# Designing a small binder for a thioredoxin surface

How does a small protein grip a surface that is mostly greasy but edged with polar groups? It has to cover leucine and valine side chains closely while leaving partners for nearby backbone atoms and a charged lysine. That is the problem posed by this site on a thiol-disulfide isomerase/thioredoxin from Microbacteriaceae.

Target sequence: MTNETTSSGRTGATASGAIENDTTSAESQPTVLFFSSSFCDPCATARNTLDQVSKLVSHVRYAELDVARHSDEAERAGIVSTPTIVIVAANGDEIFRAQGAPTVNQMLVALAKAV

Starting binder, a 94-residue miniprotein: SRRELVKEGIEYVLENPFNPKLYKKYAELMELIAEEIEEIIGDDEELKRLLIKFSWLKAAYDNWEGMSEEDGRELHEIAKDAARRFREWLKRNN

This is the structural model for those sequences.
């Protein structure tokens, strides 16, 4: 007979307390989604823009999503060309979208809206 | 006092219309406000979000070169909204 003492010894009691206090606010950050592809000359420009932005502001999550490897995400997001940059606020709302490579100050203005 | 300079800075942002010649002044005001927030922040979640907002506003105003008029007007509205939020926080928390 297997001892299925439920992994209740893995109770999340301690983790639950910590998680509950933190999850409602501080860990939710806007996310910059950069949809790219392998044969995409302007994607290098967009990547460089995001690199510059990342050095100017903190508390932002960045994800580069190659549309061939992330076709479900790209399709759900309605991505029709690369590069496309999408900013989602912490609550999941899309607050910015640009086809092509946005400028540094376009990104900074959009991010100032997100928080 | 420092707090009074911050209150004056908040009102300056709220009272002045969009003007690209003021971007450097607004960057300075965003920094002044962020520094005050850092001093009083404790564990206040609203102040943590405002600190991030004012820090990002400063970065945007510092990097104004080539900014379109449309983006500049939007940035000004974001700055005013942030200033109003902090003014309201100050009223609630004296």

Every structure and every effect on binding here is a computed estimate, and none has been measured.

The site combines a target helix, running through Asn105, Leu108, Val109, Leu111, Ala112 and Lys113, with loop residues including Pro30, Val57 to Val60, and the chain's last residue, Val115. The binder meets it with its third and fourth helices and the loop between them. Each step mutates the best design so far and is compared with it.

## Step 1: D71Y

Asp71, on the binder's fourth helix, only grazes the target's Asn105, Gln106 and Val109. Does D71Y help or harm binding?

Prediction: It harms it greatly. No reliable bound arrangement emerges, so there are no new contacts to inspect. A tyrosine ring may be too bulky for this edge.

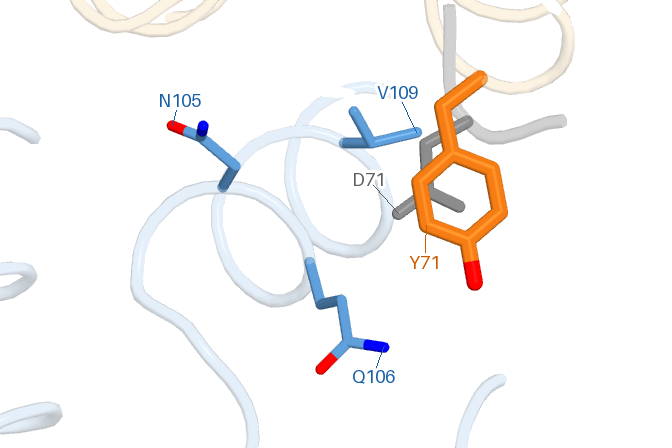
D71Y beside the target's Asn105, Gln106 and Val109, with the old side chain gray, the new one orange and target residues blue. Here and below, any dashes link polar atoms that lie close in one sampled model; the text counts only contacts that most of the models share.

## Step 2: L57H

Leu57, on the binder's third helix, brushes the target's Ala112. What does L57H do to binding?

Prediction: It weakens binding sharply. The binder can no longer be placed with confidence. A polar ring is probably a poor neighbor for alanine's methyl group, and may also disturb the binder's own packing.

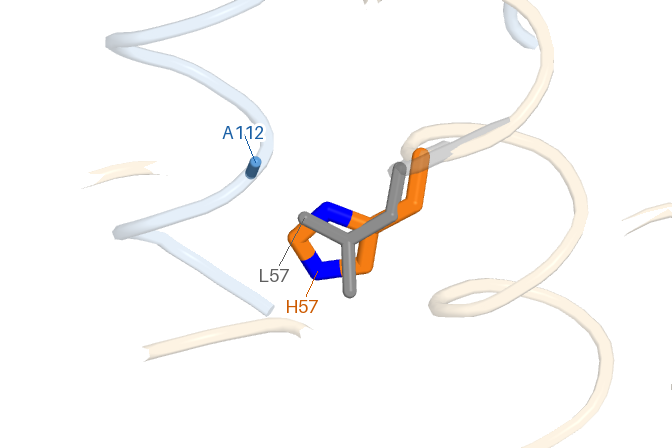
L57H beside the target's Ala112.

## Step 3: K53Y

The binder's Lys53 lies against the target's Val115 and hydrogen-bonds to the backbone of Ala112 and Val115. Does K53Y make the binder less effective?

Prediction: Yes, far less effective. The docking becomes uncertain. A rigid tyrosine presumably cannot imitate a flexible, positive side chain reaching backbone oxygens at the end of a helix. The starting binder remains the best design so far.

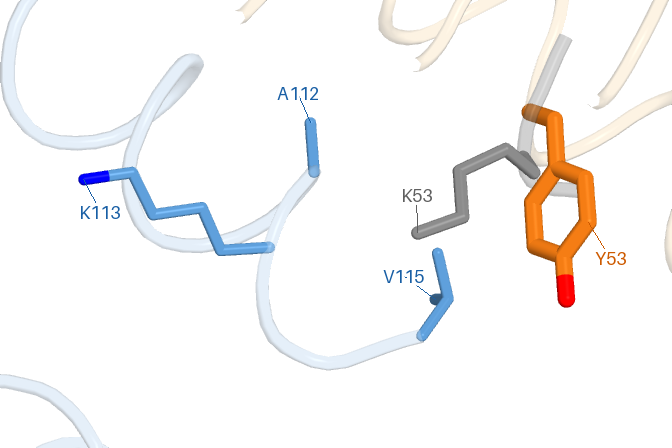
K53Y with the target's Ala112, Lys113 and Val115.

## Step 4: I52Q, W56R and W64F

The binder's Ile52 touches the target's His59 and Val115, and its Trp64 skims Asn105. Its Trp56 covers the target's Pro30, Val57, His59, Val60, Leu111 and Val115, and hydrogen-bonds to the Ser58 backbone. Do these mutations help or harm?

Prediction: They harm binding. Gln52 keeps its partners, while Phe64 has no lasting contact. Arg56 hydrogen-bonds to the backbone of the target's His59 and Leu111 but gives up Pro30 and Val60. Putting a charge in this greasy patch is a plausible cost, though the mutations cannot be separated.

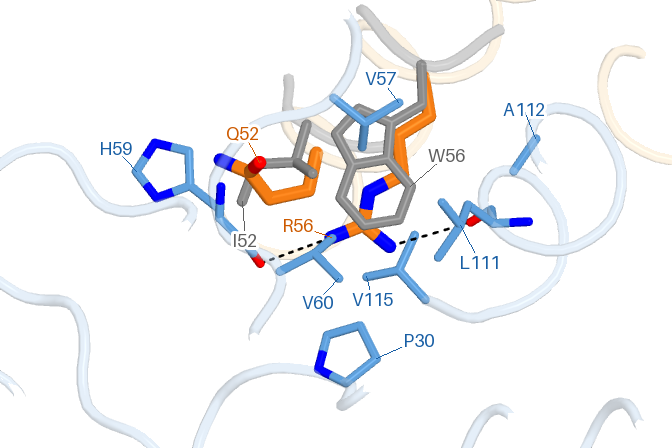
W56R and I52Q with target residues including Pro30, His59, Val60 and Val115.

## Step 5: I52N, A60F and I78W

The binder's Ile52 meets the target's His59 and Val115, its Ala60 sits against Leu108, and its Ile78 against Ala112 and Lys113. What do these mutations do to binding?

Prediction: They weaken it severely. No trustworthy complex results. Large rings may crowd places that suited smaller side chains, and asparagine offers less nonpolar surface than isoleucine.

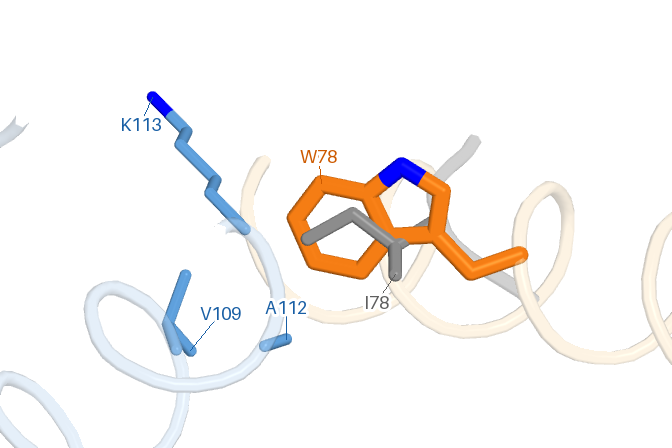
I78W with the target's Val109, Ala112 and Lys113.

## Step 6: F18H and A82G

Neither Phe18, in a binder loop, nor Ala82, on its fourth helix, has a lasting contact with the target. Do these mutations make the binder less effective?

Prediction: No, more effective. The new residues also stay off the target, but the binder's Trp56 and Leu57 now rest against the target's Ala112, and its Ile78 reaches Val109. A subtle shift of the helices could be responsible. This becomes the best design so far.

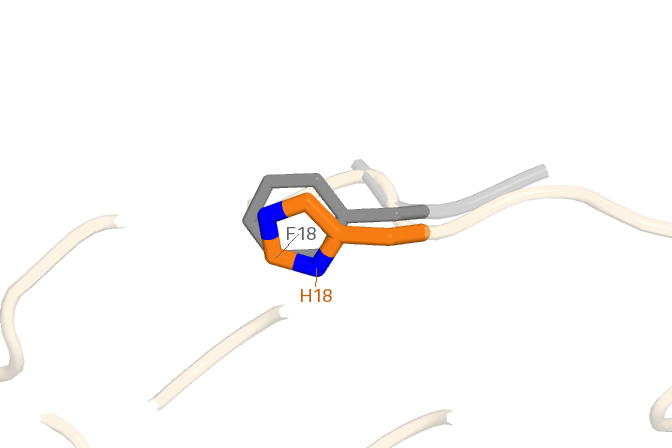
F18H, with no target residue near enough to draw.

## Step 7: W64F

Trp64, in the binder's loop between the contacting helices, lightly touches the target's Asn105. Does W64F help or harm?

Prediction: It harms binding, and is not kept. Phenylalanine makes the same faint contact, so the interface offers no explanation.

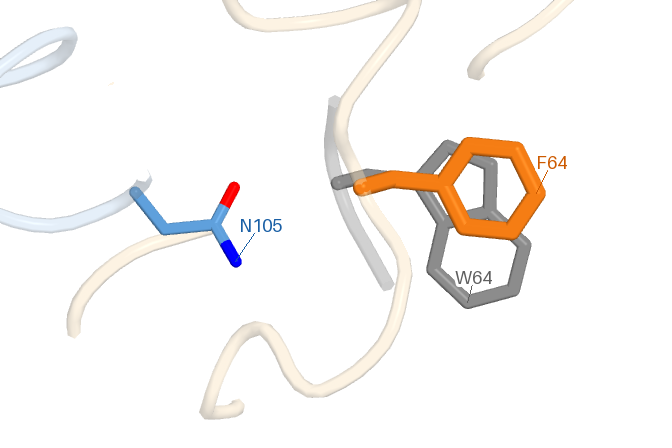
W64F near the target's Asn105.

## Step 8: I41A, W56F and G82A

The binder's Ile41, on its second helix, and Gly82 do not engage the target. Its Trp56 fills the patch around the target's Val57, Val60 and Leu111. What do these mutations do to binding?

Prediction: They strengthen it. Phe56 touches the target's Val57, Ser58, Val60, Leu111, Ala112 and Val115, while giving up Pro30, His59 and the hydrogen bond to Ser58. The binder's Arg85 also loses a hydrogen bond to the target's Val115.

A compact, nonpolar ring may fit well, and restoring Ala82 may steady its helix, but no single mutation can claim the gain. All three enter the best design so far, leaving only F18H from step 6.

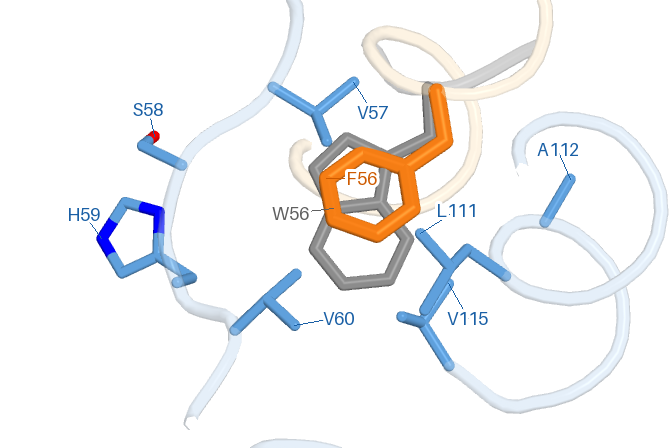
W56F with target residues including Val57, Val60, Leu111 and Val115.

## Step 9: K21E, I78V and N94Q

The binder's Lys21 and Asn94 are off the interface, while its Ile78 touches the target's Ala112 and Lys113. Do these mutations make the binder less effective?

Prediction: No, about equally effective. Val78 keeps the same partners, suggesting that a slightly shorter branched side chain suffices. The other two stay off the target, and the set is not carried forward.

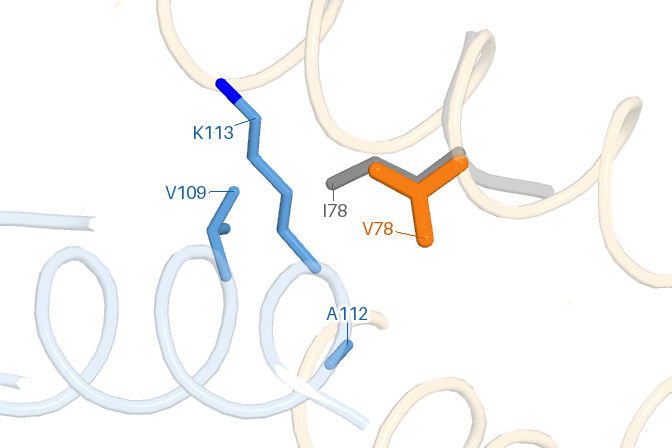
I78V with the target's Val109, Ala112 and Lys113.

## Step 10: K53R, F56M and A60Q

The binder's Lys53 bonds to the target backbone at Ala112 and Val115, its Phe56 fills the greasy patch, and its Ala60 meets Leu108. Do these mutations help or harm?

Prediction: They do great harm. The binder finds no dependable position. Arginine keeps the charge and methionine the greasiness, but both change shape, and glutamine brings polar bulk toward a leucine. Any of these could be responsible.

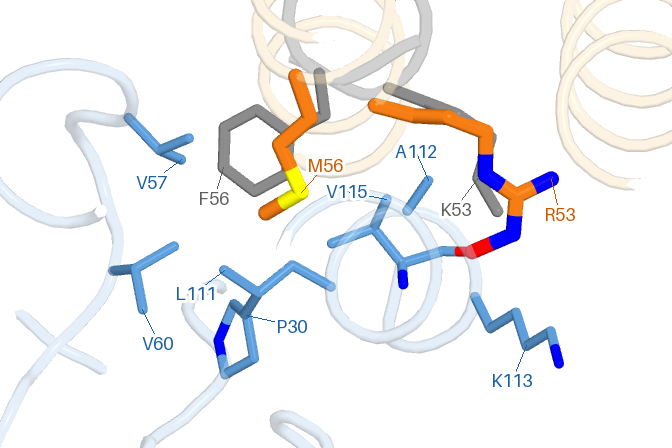
F56M and K53R with target residues including Val57, Leu111, Ala112 and Val115.

## Step 11: F56Y, E65W and M67F

The binder's Phe56 occupies the greasy patch. In its loop, the Glu65 backbone hydrogen-bonds to the target's Asn105, and Met67 touches Asn105 and Val109. What do these mutations do to binding?

Prediction: They weaken it. All three positions keep their contacts, and Tyr56 adds hydrogen bonds to the backbone of the target's Ser58 and His59. However, the binder's Ala60 parts from the target's Leu108. The added bulk may lift the binder enough to outweigh the new bonds.

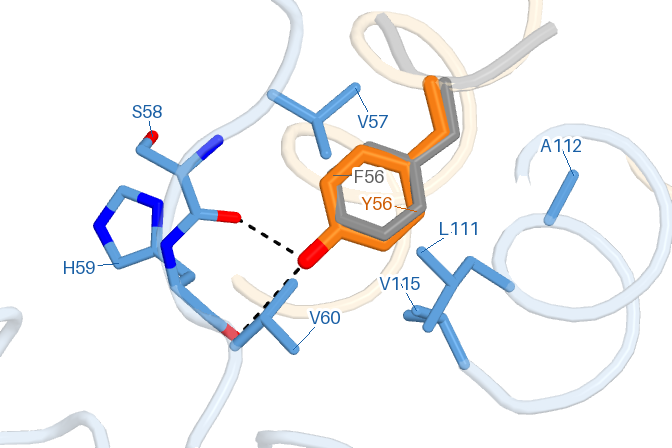
F56Y with target residues including Val57, Ser58, His59 and Val60.

## Step 12: E65L

The binder's Glu65 holds the target's Asn105 through a backbone hydrogen bond. Does E65L make the binder less effective?

Prediction: No, about equally effective. Leu65 makes the same bond, probably because the side chain takes no part in it. Glu65 stays.

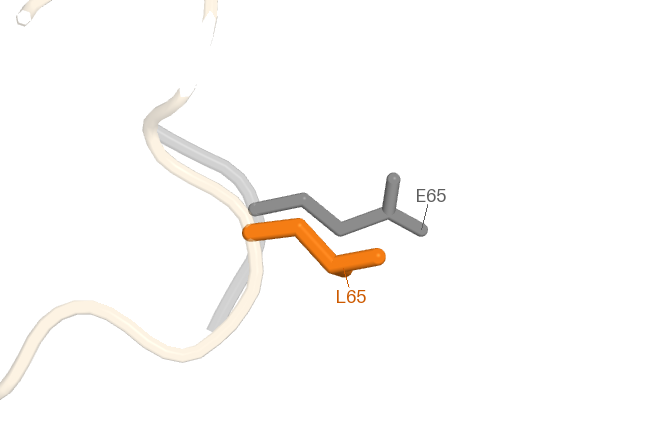
E65L, with no target residue near enough to draw.

## Step 13: K53L, E74Y and L75E

The binder's Lys53 bonds to the target backbone at Ala112 and Val115. Its Glu74 forms a salt bridge with the target's Lys113 and, like its Leu75, touches Val109. Do these mutations help or harm?

Prediction: They harm binding greatly. Leu53 touches the target's Ala112 and Val115 without hydrogen bonds, Tyr74 trades the salt bridge for a hydrogen bond, and Glu75 puts a charge beside Val109. The binder's loop also shifts its hold on the target's Asn105. The surfaces still meet, but their chemistry seems less well matched.

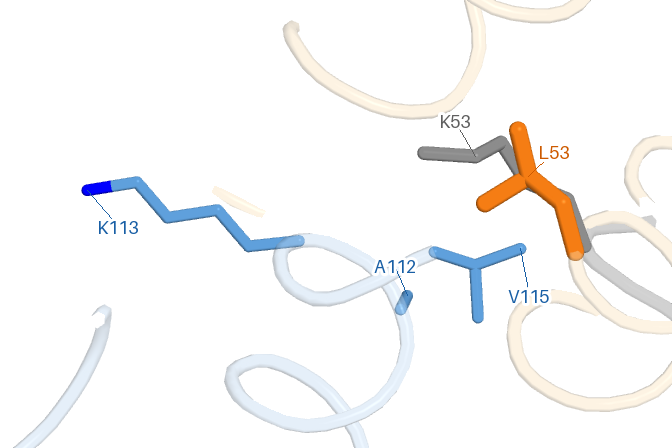
K53L with the target's Ala112, Lys113 and Val115.

## Step 14: W64F

The binder's Trp64 still just brushes the target's Asn105, now in a design carrying the step 8 mutations. What does W64F do to binding here?

Prediction: Nothing notable; binding holds steady. The faint contact persists. The contrast with step 7 may reflect the changed background or uncertainty in the predictions. Trp64 stays.

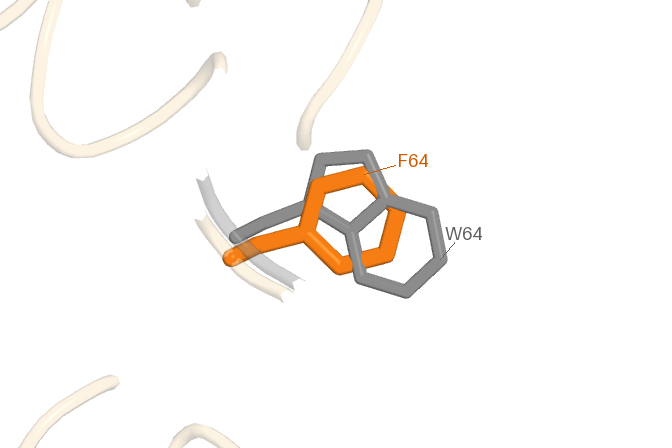
W64F, with no target residue near enough to draw.

## Step 15: R49A, A59V and M67D

The binder's Arg49 grazes the target's Ser28, its Ala59 touches Leu108, and its Met67 covers Asn105 and Val109. Do these mutations make the binder less effective?

Prediction: Yes, far less effective. Ala49 and Asp67 make no lasting contact, and Val59 moves from the target's Leu108 to its Leu56 and Val57. The binder's Trp64 leans onto the target's Asn105 and Val109, apparently without making up the loss. A short, charged aspartate is probably a poor substitute for methionine's long nonpolar chain.

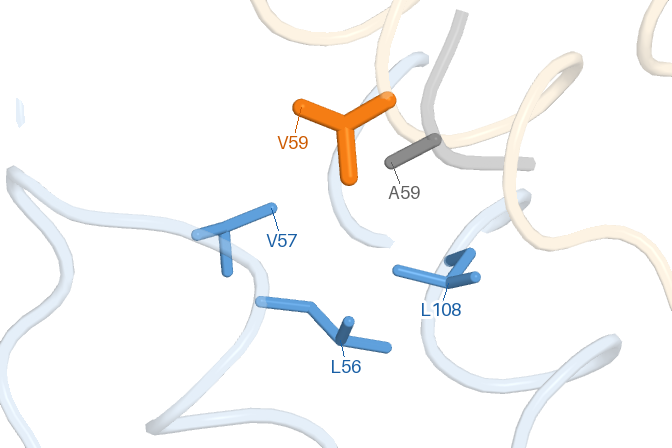
A59V with the target's Leu56, Val57 and Leu108.

## Step 16: R49N, I52V and F56S

The binder's Arg49 skims the target's Ser28, its Ile52 touches His59 and Val115, and its Phe56 spans the greasy patch. Do these mutations help or harm?

Prediction: They harm binding. Val52 keeps its partners, but Asn49 loses touch and Ser56 reaches only the target's Ala112. Leaving the patch largely uncovered is the likeliest cost.

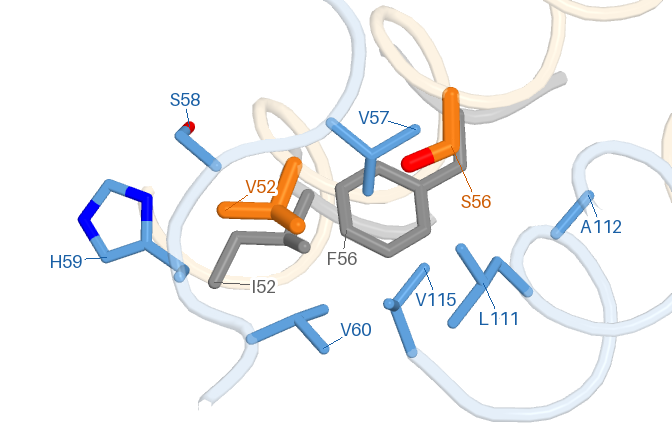
F56S and I52V with target residues including Val57, His59, Ala112 and Val115.

## Step 17: I52T, E74D and L75F

The binder's Ile52 meets the target's His59 and Val115, its Glu74 pairs with Lys113, and both Glu74 and Leu75 touch the target's Val109. What do these mutations do to binding?

Prediction: They weaken it sharply. Phe75 still touches the target's Val109, but Thr52 loses His59, and Asp74 loses its contacts altogether. Aspartate has the same charge as glutamate but may be too short for the salt bridge.

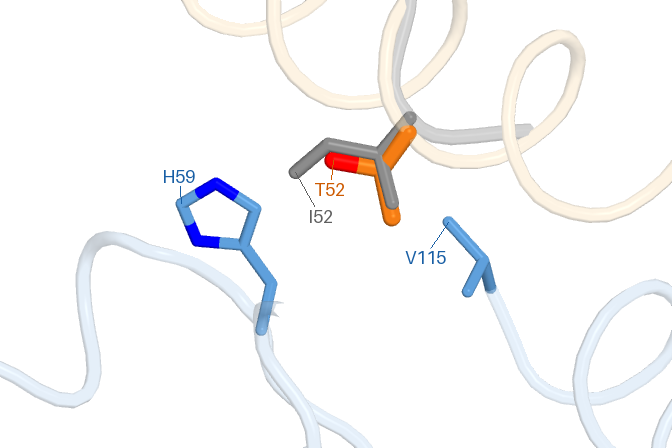
I52T with the target's His59 and Val115.

## Step 18: R85E

Arg85, on the binder's fourth helix, now has no lasting contact with the target. Does R85E make the binder less effective?

Prediction: No, more effective. Glu85 also stays off the target, but the binder's Arg49 now lies against the target's Val115 and hydrogen-bonds to its backbone, while Phe56 reaches Pro30. Reversing the charge may ease repulsion among the binder's positive side chains and let Arg49 settle. This becomes the best design so far.

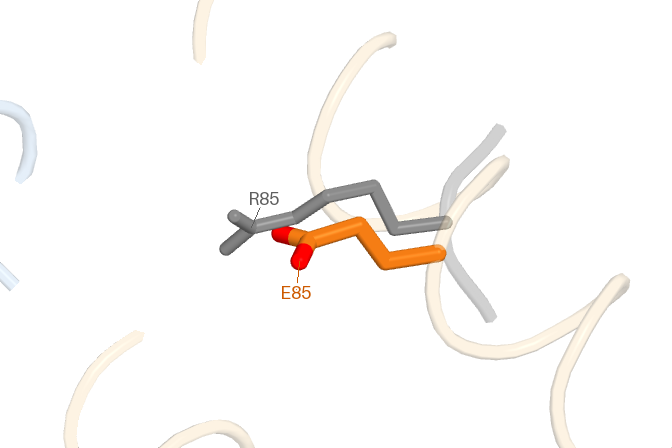
R85E, with no target residue near enough to draw.

## Step 19: F56V

The binder's Phe56 touches the target's Pro30, Val57, Val60, Leu111, Ala112 and Val115. Does F56V help or harm?

Prediction: It harms binding, and is not kept. Val56 retains the target's Val57, Leu111 and Ala112 but loses Pro30, Val60 and Val115. This lone mutation suggests that the position needs reach as well as greasiness.

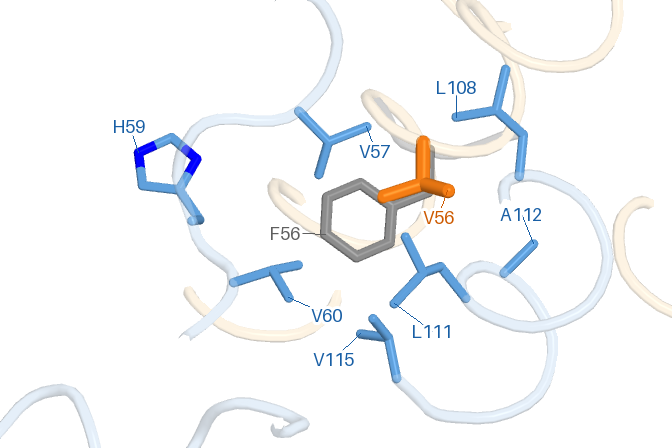
F56V with target residues including Val57, Val60, Leu111 and Val115.

## The resulting design

The best design overall comes from step 18 and differs from the start by F18H, I41A, W56F and R85E. It is predicted to bind far better than the starting binder, with a confidently modelled interface. Of its mutated residues, only Phe56 touches the target.

Final sequence: SRRELVKEGIEYVLENPHNPKLYKKYAELMELIAEEIEEIAGDDEELKRLLIKFSFLKAAYDNWEGMSEEDGRELHEIAKDAAREFREWLKRNN

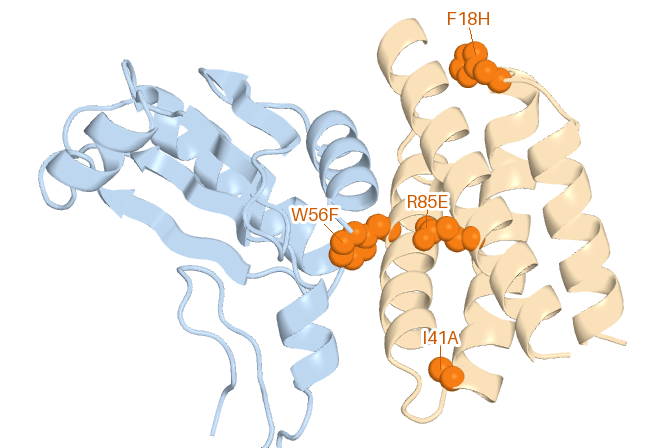
The whole final complex, with the target pale blue, the binder pale orange and side chains that differ from the start as orange spheres.

## What this target wants

The predictions favor a broad nonpolar ring at binder position 56, covering the target's Pro30, Val57, Val60, Leu111, Ala112 and Val115. Phenylalanine serves in the best design. Valine falls short, and designs with serine, arginine, methionine or tyrosine there fare worse, although each carries other mutations.

Around that ring, they favor close nonpolar contact. The binder's small Ala59 and Ala60 face the target's Leu108, its Met67 and Leu75 cover Val109, its Leu57 and Ile78 meet Ala112, and its Ile52 meets His59 and Val115. Valine appears acceptable at binder position 78.

At the rim, they favor long charged side chains: the binder's Lys53 and Arg49 for the backbone at the target's chain end, and its Glu74 for the target's Lys113. The loop holds the target's Asn105 through the backbone of binder position 65, where the side chain seems to matter little. Away from direct contact, glutamate is favored over arginine at binder position 85.

The clearest things to avoid are tyrosine at binder positions 53 and 71 and histidine at 57. The combined mutations also caution against crowding the small residues, shortening Glu74, placing charges against the target's Val109, or adding hydrogen bonds at the expense of nonpolar fit.